# A minibinder against a stress-response A/B barrel protein

Target sequence: MATPRIHRVTLFKLPDPEAQKKLLDAYETLGREQSKDGKPYLLYLCAGAATSPDMRAQGYTVAAKTEFASEEDVAFYDEQCAAHGALKKMSMTLGLAEKPLTMSFSGSPLIS

Starting binder sequence: GPFSAEERLVQFDFAEQLQKQGLLKQPDKTPEETANEIMDLFEKQHPDLAEKMYAYFDRELRKQGGSSRMLQRLAIAYTFYNMLMFV

The two are predicted to dock like this:
Amino acid sequence: MATPRIHRVTLFKLPDPEAQKKLLDAYETLGREQSKDGKPYLLYLCAGAATSPDMRAQGYTVAAKTEFASEEDVAFYDEQCAAHGALKKMSMTLGLAEKPLTMSFSGSPLIS
Amino acid sequence: GPFSAEERLVQFDFAEQLQKQGLLKQPDKTPEETANEIMDLFEKQHPDLAEKMYAYFDRELRKQGGSSRMLQRLAIAYTFYNMLMFV
Repeated sequence: MATPRIHRVTLFKLPDPEAQKKLLDAYETLGREQSKDGKPYLLYLCAGAATSPDMRAQGYTVAAKTEFASEEDVAFYDEQCAAHGALKKMSMTLGLAEKPLTMSFSGSPLIS
Repeated sequence: GPFSAEERLVQFDFAEQLQKQGLLKQPDKTPEETANEIMDLFEKQHPDLAEKMYAYFDRELRKQGGSSRMLQRLAIAYTFYNMLMFV
């Protein structure tokens, strides 16, 4: 069977729609520019604003989903990836009320 | 928040400098030694912002039972580390 990917979900509390747009634009740039040894390495990237009011969202307004082939690629993303570093730097200007909620887990798609 | 976007960008750029120089993760040093080294460098490069950060953390630490320069330096060093792991 195929090796399970490492998945990461990141949730942001950004009530200002203009900050949400800036963050989503930065995720688009991440998708275009992410590179390890001159090649794209992220297996999946999606980001979007919450689609409707929902009290279960607990004030989170933007989500991002990232998938990696290995723990090595996760470490590169966190510590060395220039494109991800640029996203972090931009995020310092967004007025985040609190640290984003981040969780990683291992798994493969259960459907195609 | 307590710092402007420009001030946060200065803080982030300094955190990246620390990471590139290997100053954030020094397993042979205590947290106190690391924080002192970091803040000696930050005070040299950004004395006005350092003063502002010390004042901010002095106020926050007094709410939590007391402040000292060492506690302020530890809190600030943690802030730089946390910025690099933020997203």

The target is a stress-response A/B barrel domain-containing protein from Sordariomycetidae. Its site combines helical residues that are acidic (Asp78, Glu79), basic (Lys88, Lys89) and uncharged (Leu87, Met92, Thr93) with Phe12 and Thr102 on strands and Lys99 and Pro100 in a loop. The 87-residue binder meets it mainly through helix 1, helix 4 and a short C-terminal tail.

All structures and binding effects here are computed by a predictive model rather than measured. Each mutant is made from and compared with the working design, the best one so far.

## The tail and helix 1

Q: What does F86D do in the binder's tail?

A: The mutant is predicted to bind more weakly and is set aside. Binder Phe86 rests against target Met92, Leu96, Lys99 and Pro100, whereas with aspartate the binder cannot be placed reliably. A short, charged side chain probably suits this largely nonpolar patch poorly.

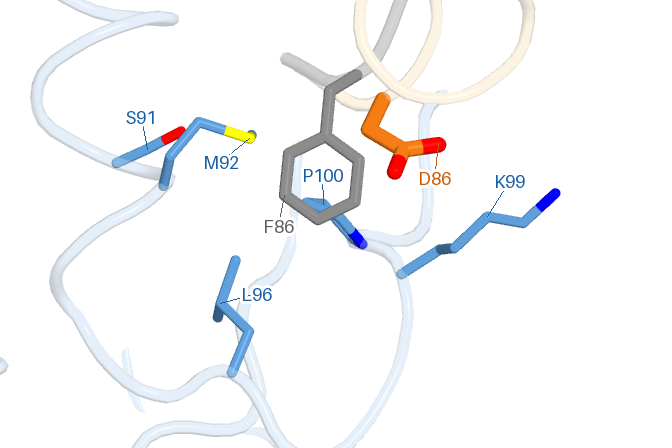
F86D near target Met92, Leu96, Lys99 and Pro100, with the old side chain gray, the new one orange and target residues blue. The close-ups each come from a single predicted structure, whose polar contacts are dashed; the text follows the consensus of the predictions, so the two can differ.

Q: What happens when A5E and F12K enter helix 1 together?

A: Predicted affinity is far lower, so the starting design stays. Binder Ala5 originally touches target Thr93, and binder Phe12 lies across target Lys88, Lys89 and Met92. The mutant has no dependable modelled placement. Putting charges at these packing sites may be the cause, but their effects cannot be separated.

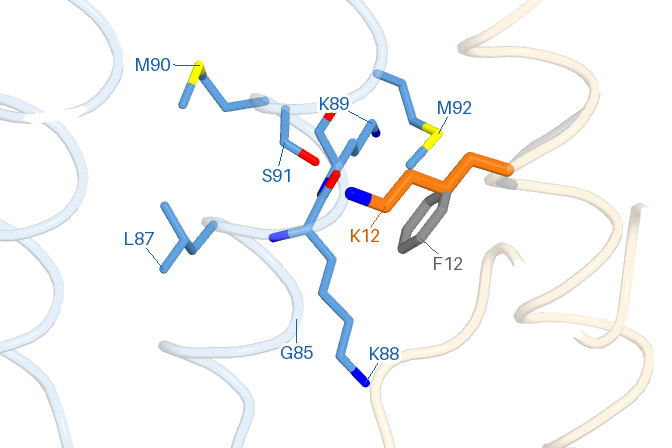
F12K, overlaid on the earlier design's pose, near target Lys88, Lys89 and Met92.

## Helices 1 and 4 along the target's helical surface

Q: How do Q19N in helix 1 and M85Y in helix 4 fare together?

A: The mutant is predicted to bind more tightly, and both substitutions enter the working design. Binder Gln19 only grazes target Glu79, while Asn19 hydrogen-bonds to its backbone. Binder Met85 just brushes target Asp78, while Tyr85 packs against Asp78 and Glu79 and hydrogen-bonds to the latter. Either substitution, or both, could be responsible.

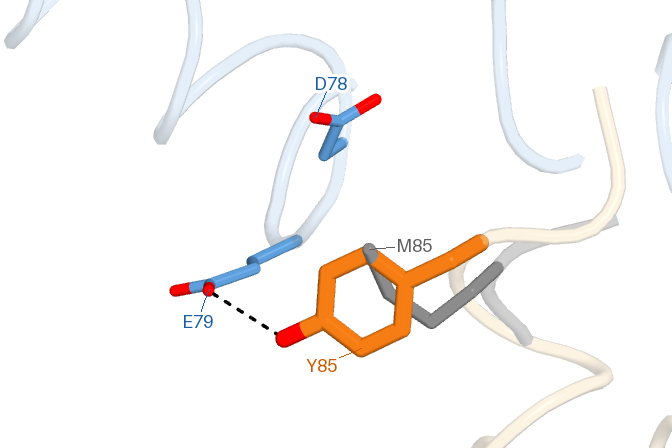
M85Y beside target Asp78 and Glu79.

Q: What is the effect of M83W in helix 4?

A: Predicted affinity is about the same, and binder Met83 stays. Either side chain leans on target Met92. Binder Leu9 gains contact with Met92, but it and Ala5 leave target Thr93, so the larger ring appears to bring no net benefit.

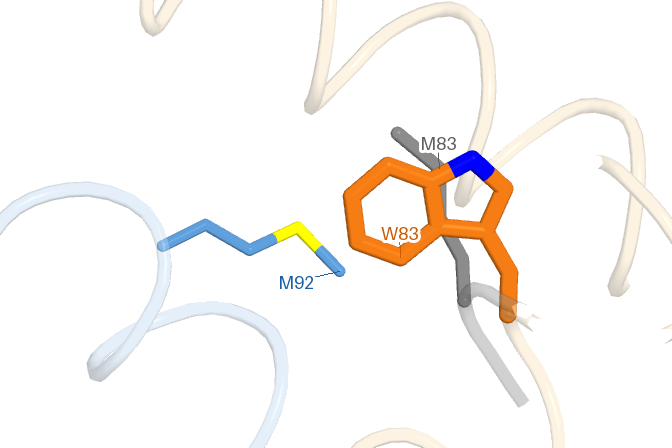
M83W beside target Met92.

Q: What follows from L9Y in helix 1?

A: The substitution is expected to reduce affinity and is dropped. Binder Leu9 touches target Lys89 and Thr93, but tyrosine keeps only Lys89. Binder Ala5 also loses Thr93. The ring may disturb the helix's fit, despite a new salt bridge from binder Glu16 to target Lys89.

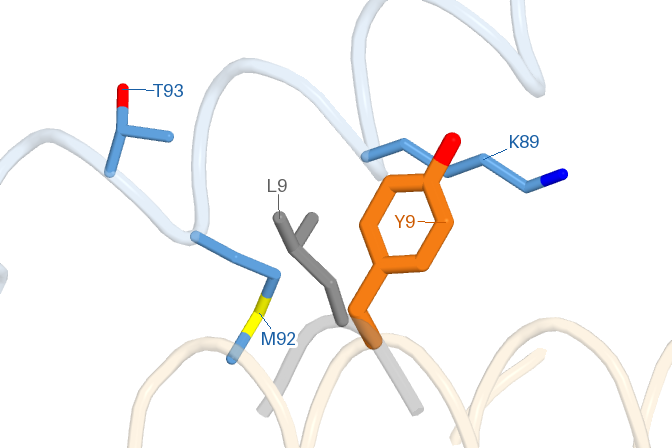
L9Y near target Lys89, Met92 and Thr93.

Q: How does Y85R in helix 4 compare?

A: It is inferior by the score, so binder Tyr85 remains. Arginine gives up the contacts with target Asp78 and Glu79 and forms no lasting replacement. A positive charge near acidic residues does not guarantee a salt bridge.

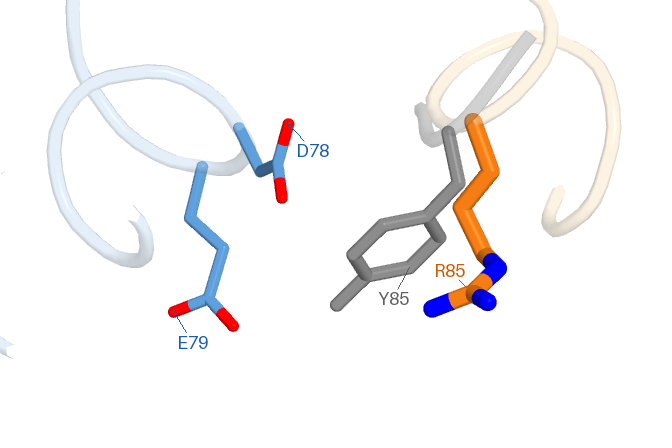
Y85R near target Asp78 and Glu79.

Q: And L84N, one position earlier?

A: Predicted affinity is lower, and binder Leu84 stays. The backbone hydrogen bond to target Lys88 survives, but binder Ala5 and Leu9 lose target Thr93, and binder Val87 loses target Leu87. Asparagine is polar and less suited to helices, so it may unsettle how the binder sits.

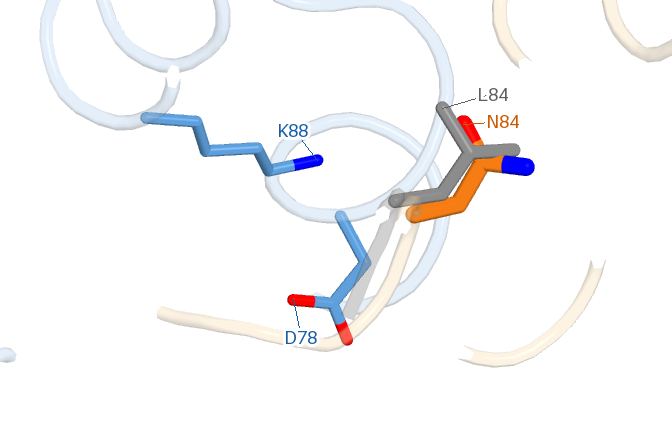
L84N near target Asp78 and Lys88.

Q: What does F12L do in helix 1?

A: The mutant is predicted to bind more weakly and is not kept. Like phenylalanine, leucine touches target Lys88, Lys89 and Met92, though binder Leu9 loses target Thr93. A broad aromatic ring probably covers the nonpolar stretches of those long side chains better.

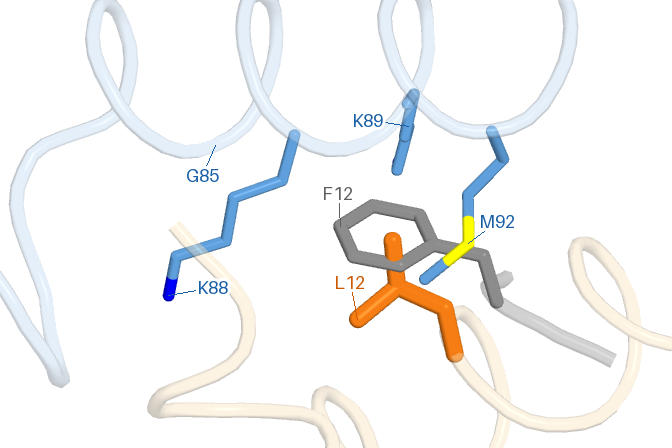
F12L near target Gly85, Lys88, Lys89 and Met92.

Q: What about L9F, a helical turn away?

A: It is expected to reduce affinity, so binder Leu9 remains. Phenylalanine retains target Lys89 and Thr93, but binder Ala5 separates from Thr93 and binder Phe86 from target Met92. Together with L9Y, this suggests that a ring is too bulky here.

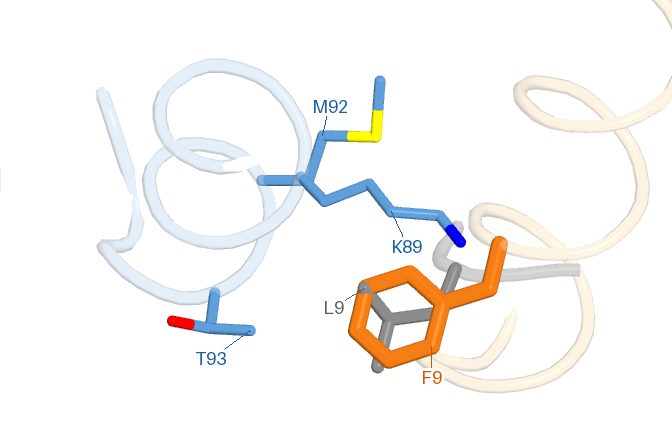
L9F beside target Lys89, Met92 and Thr93.

## Helix 3 and the residues facing target Glu79

Q: How does the binder respond to Y56F in helix 3?

A: Predicted affinity is essentially unchanged, and the substitution is not adopted. Neither residue makes sustained contact with the target, so the hydroxyl seems to matter little to the interface.

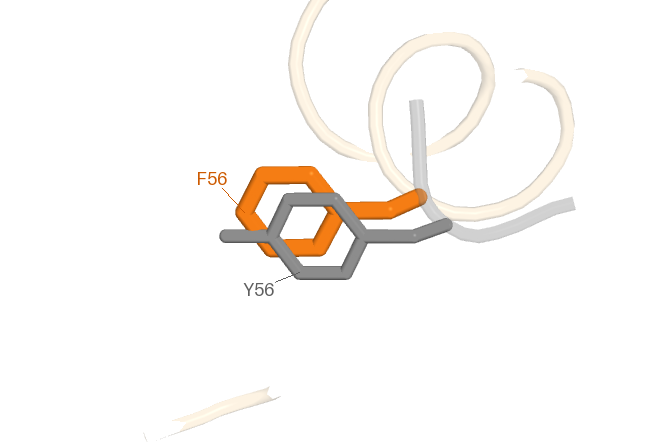
Y56F, with no target residue close enough to be drawn.

Q: What happens with Y85M, which restores the starting residue?

A: The mutant is predicted to bind more weakly, and tyrosine stays. Methionine touches target Asp78 but loses both the packing and the hydrogen bond with Glu79. Because binder Asn19 is still present, this comparison isolates a predicted benefit from Tyr85.

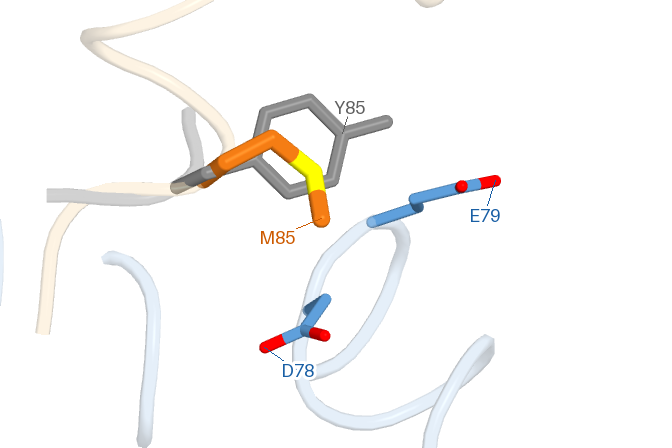
Y85M beside target Asp78 and Glu79.

Q: What does the loop substitution K25L do?

A: Predicted affinity is lower, so binder Lys25 is retained. Lysine forms a salt bridge with target Glu79, whereas leucine has no persistent target contact. Losing the charge pair is a plausible cause.

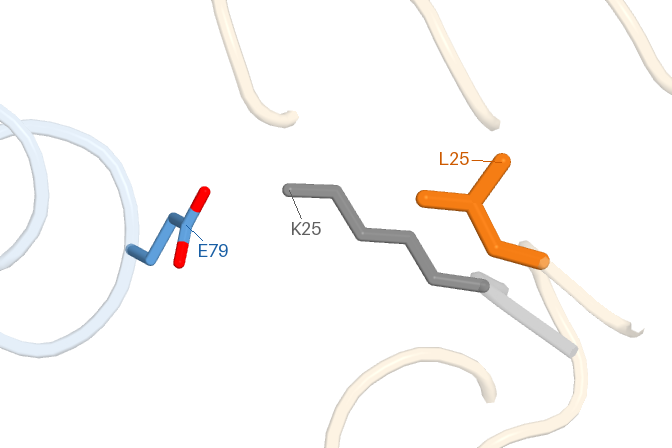
K25L near target Glu79.

Q: How does Y85N fare in helix 4?

A: It is inferior by the score and is discarded. Asparagine loses target Asp78 and Glu79 and only skims Lys99. Binder Asn19 and Lys25 also lose their bonds to Glu79, suggesting that tyrosine's size helps hold this region in place.

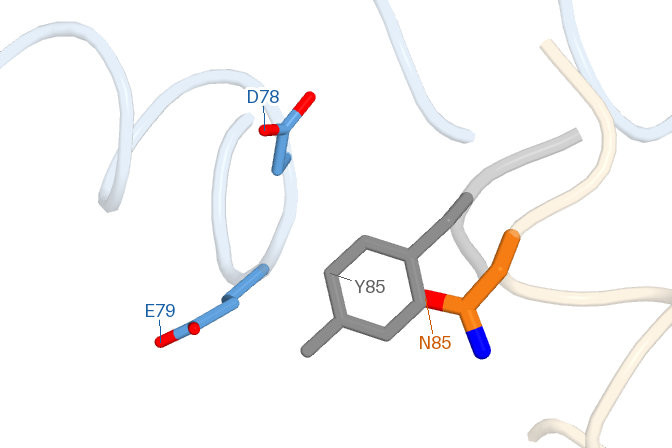
Y85N near target Asp78 and Glu79.

## The tail and helices around target Lys88

Q: What is the effect of V87M at the binder's C-terminus?

A: It is expected to enhance affinity and joins the working design. Methionine keeps valine's contacts with target Phe12 and Leu87 and adds Lys88, though the backbone hydrogen bond to target His84 disappears. The longer, flexible side chain may fill this nonpolar spot better.

Other contacts shift too. Binder Phe86 exchanges target Leu96 and Lys99 for Lys88 and a backbone hydrogen bond to Thr102, while target Met92 gains binder Leu9 and loses binder Met83.

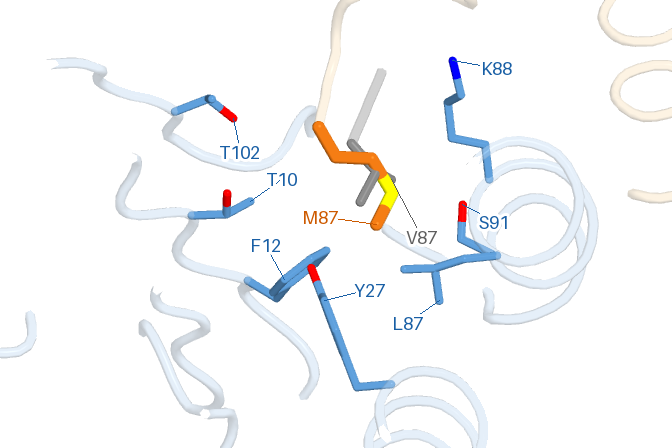
V87M among target Thr10, Phe12, Leu87, Lys88, Ser91 and Thr102.

Q: What follows from L9Q in helix 1?

A: Predicted affinity is about level, so binder Leu9 stays. Glutamine keeps target Lys89 and Met92, loses Thr93 and hydrogen-bonds to the Lys89 backbone. Elsewhere, added packing may offset the loss of binder Phe86's bond to target Thr102. A slim polar side chain seems tolerable here.

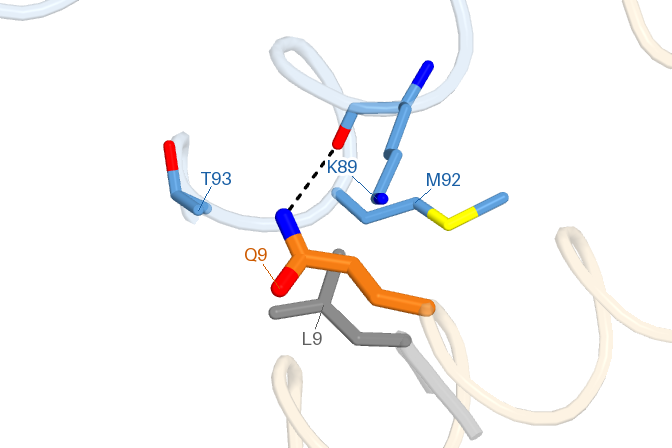
L9Q beside target Lys89, Met92 and Thr93.

Q: How do F12I in helix 1 and K25H in the loop fare together?

A: The mutant is predicted to bind far more weakly, and neither substitution is kept. Binder Ile12 retains target Lys88 but loses Lys89 and Met92, while binder His25 lacks the salt bridge to target Glu79. Either loss could contribute, and a new salt bridge from binder Glu16 to target Lys89 apparently cannot compensate.

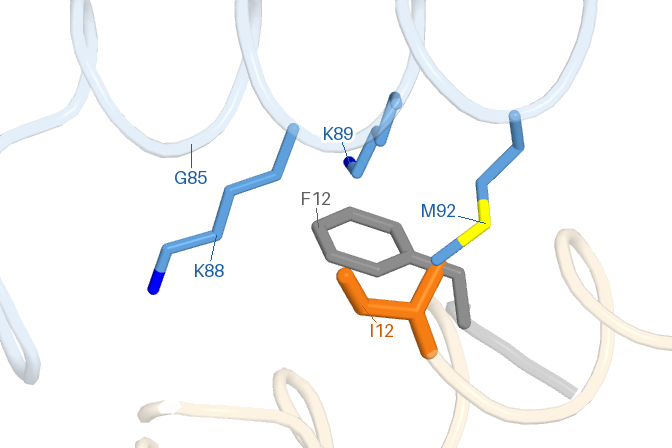
F12I near target Gly85, Lys88, Lys89 and Met92.

Q: What does L84R do in helix 4?

A: Predicted affinity is much lower, leaving the working design unchanged. Arginine keeps the backbone hydrogen bond to target Lys88 and reaches Glu79. However, binder Leu9 loses target Thr93, and binder Phe86 trades target Lys88 and Thr102 for Leu96. A long, charged side chain here may disturb the tail's fit.

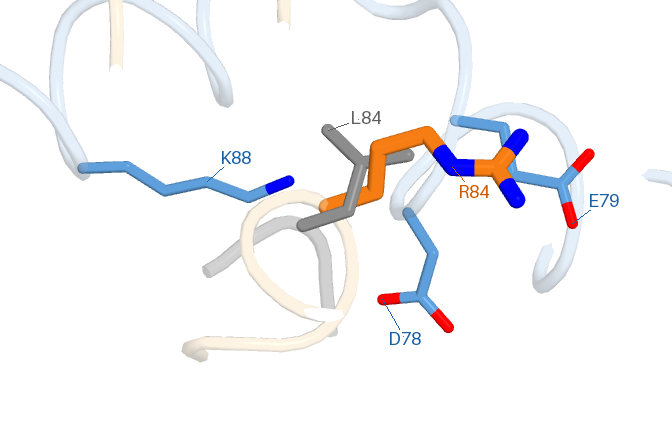
L84R near target Asp78, Glu79 and Lys88.

Q: And L84I at the same position?

A: The mutant is predicted to bind more tightly and becomes the working design. Isoleucine makes the same backbone hydrogen bond to target Lys88. Binder Met83, Phe86 and Met87 gain contact with target Met92, Lys99 and Ser91, respectively. Binder Leu9 loses target Met92, Phe86 loses target Lys88, and the binder's Lys25 salt bridge opens. Isoleucine's own contact does not explain the gain, though its shape may seat its neighbours better.

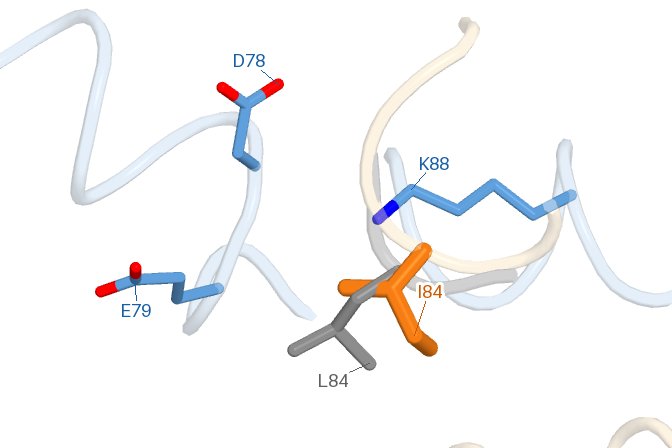
L84I near target Asp78, Glu79 and Lys88.

## The whole interface

The best design carries Q19N, L84I, M85Y and V87M, and its predicted affinity is far higher than the starting design's. Its interface is modelled with confidence.

Final binder sequence: GPFSAEERLVQFDFAEQLNKQGLLKQPDKTPEETANEIMDLFEKQHPDLAEKMYAYFDRELRKQGGSSRMLQRLAIAYTFYNMIYFM

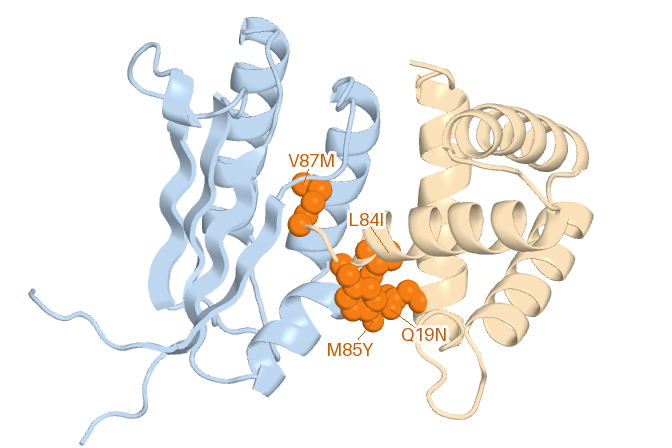
The final complex, with the target pale blue, the binder pale orange and the side chains from Q19N, L84I, M85Y and V87M as orange spheres.

On binder helix 1, the predictions favor aromatic Phe12 over target Lys88, Lys89 and Met92, with a slimmer leucine or glutamine at position 9. Binder Arg8 bonds to the target's Met92 backbone and binder Asp13 pairs with target Lys89, though neither is varied.

Facing target Asp78 and Glu79, they favor binder Tyr85, which offers both a ring and a hydrogen bond. Binder Asn19 also bonds here, but its separate value is unknown. Lysine is preferred to leucine at binder position 25, although the final model lacks its salt bridge.

At the binder's C-terminal end, they favor nonpolar side chains: branched Ile84, aromatic Phe86 and flexible Met87. They argue against aspartate at 86, asparagine or arginine at 84, rings at 9, and giving up the rings at 12 and 85.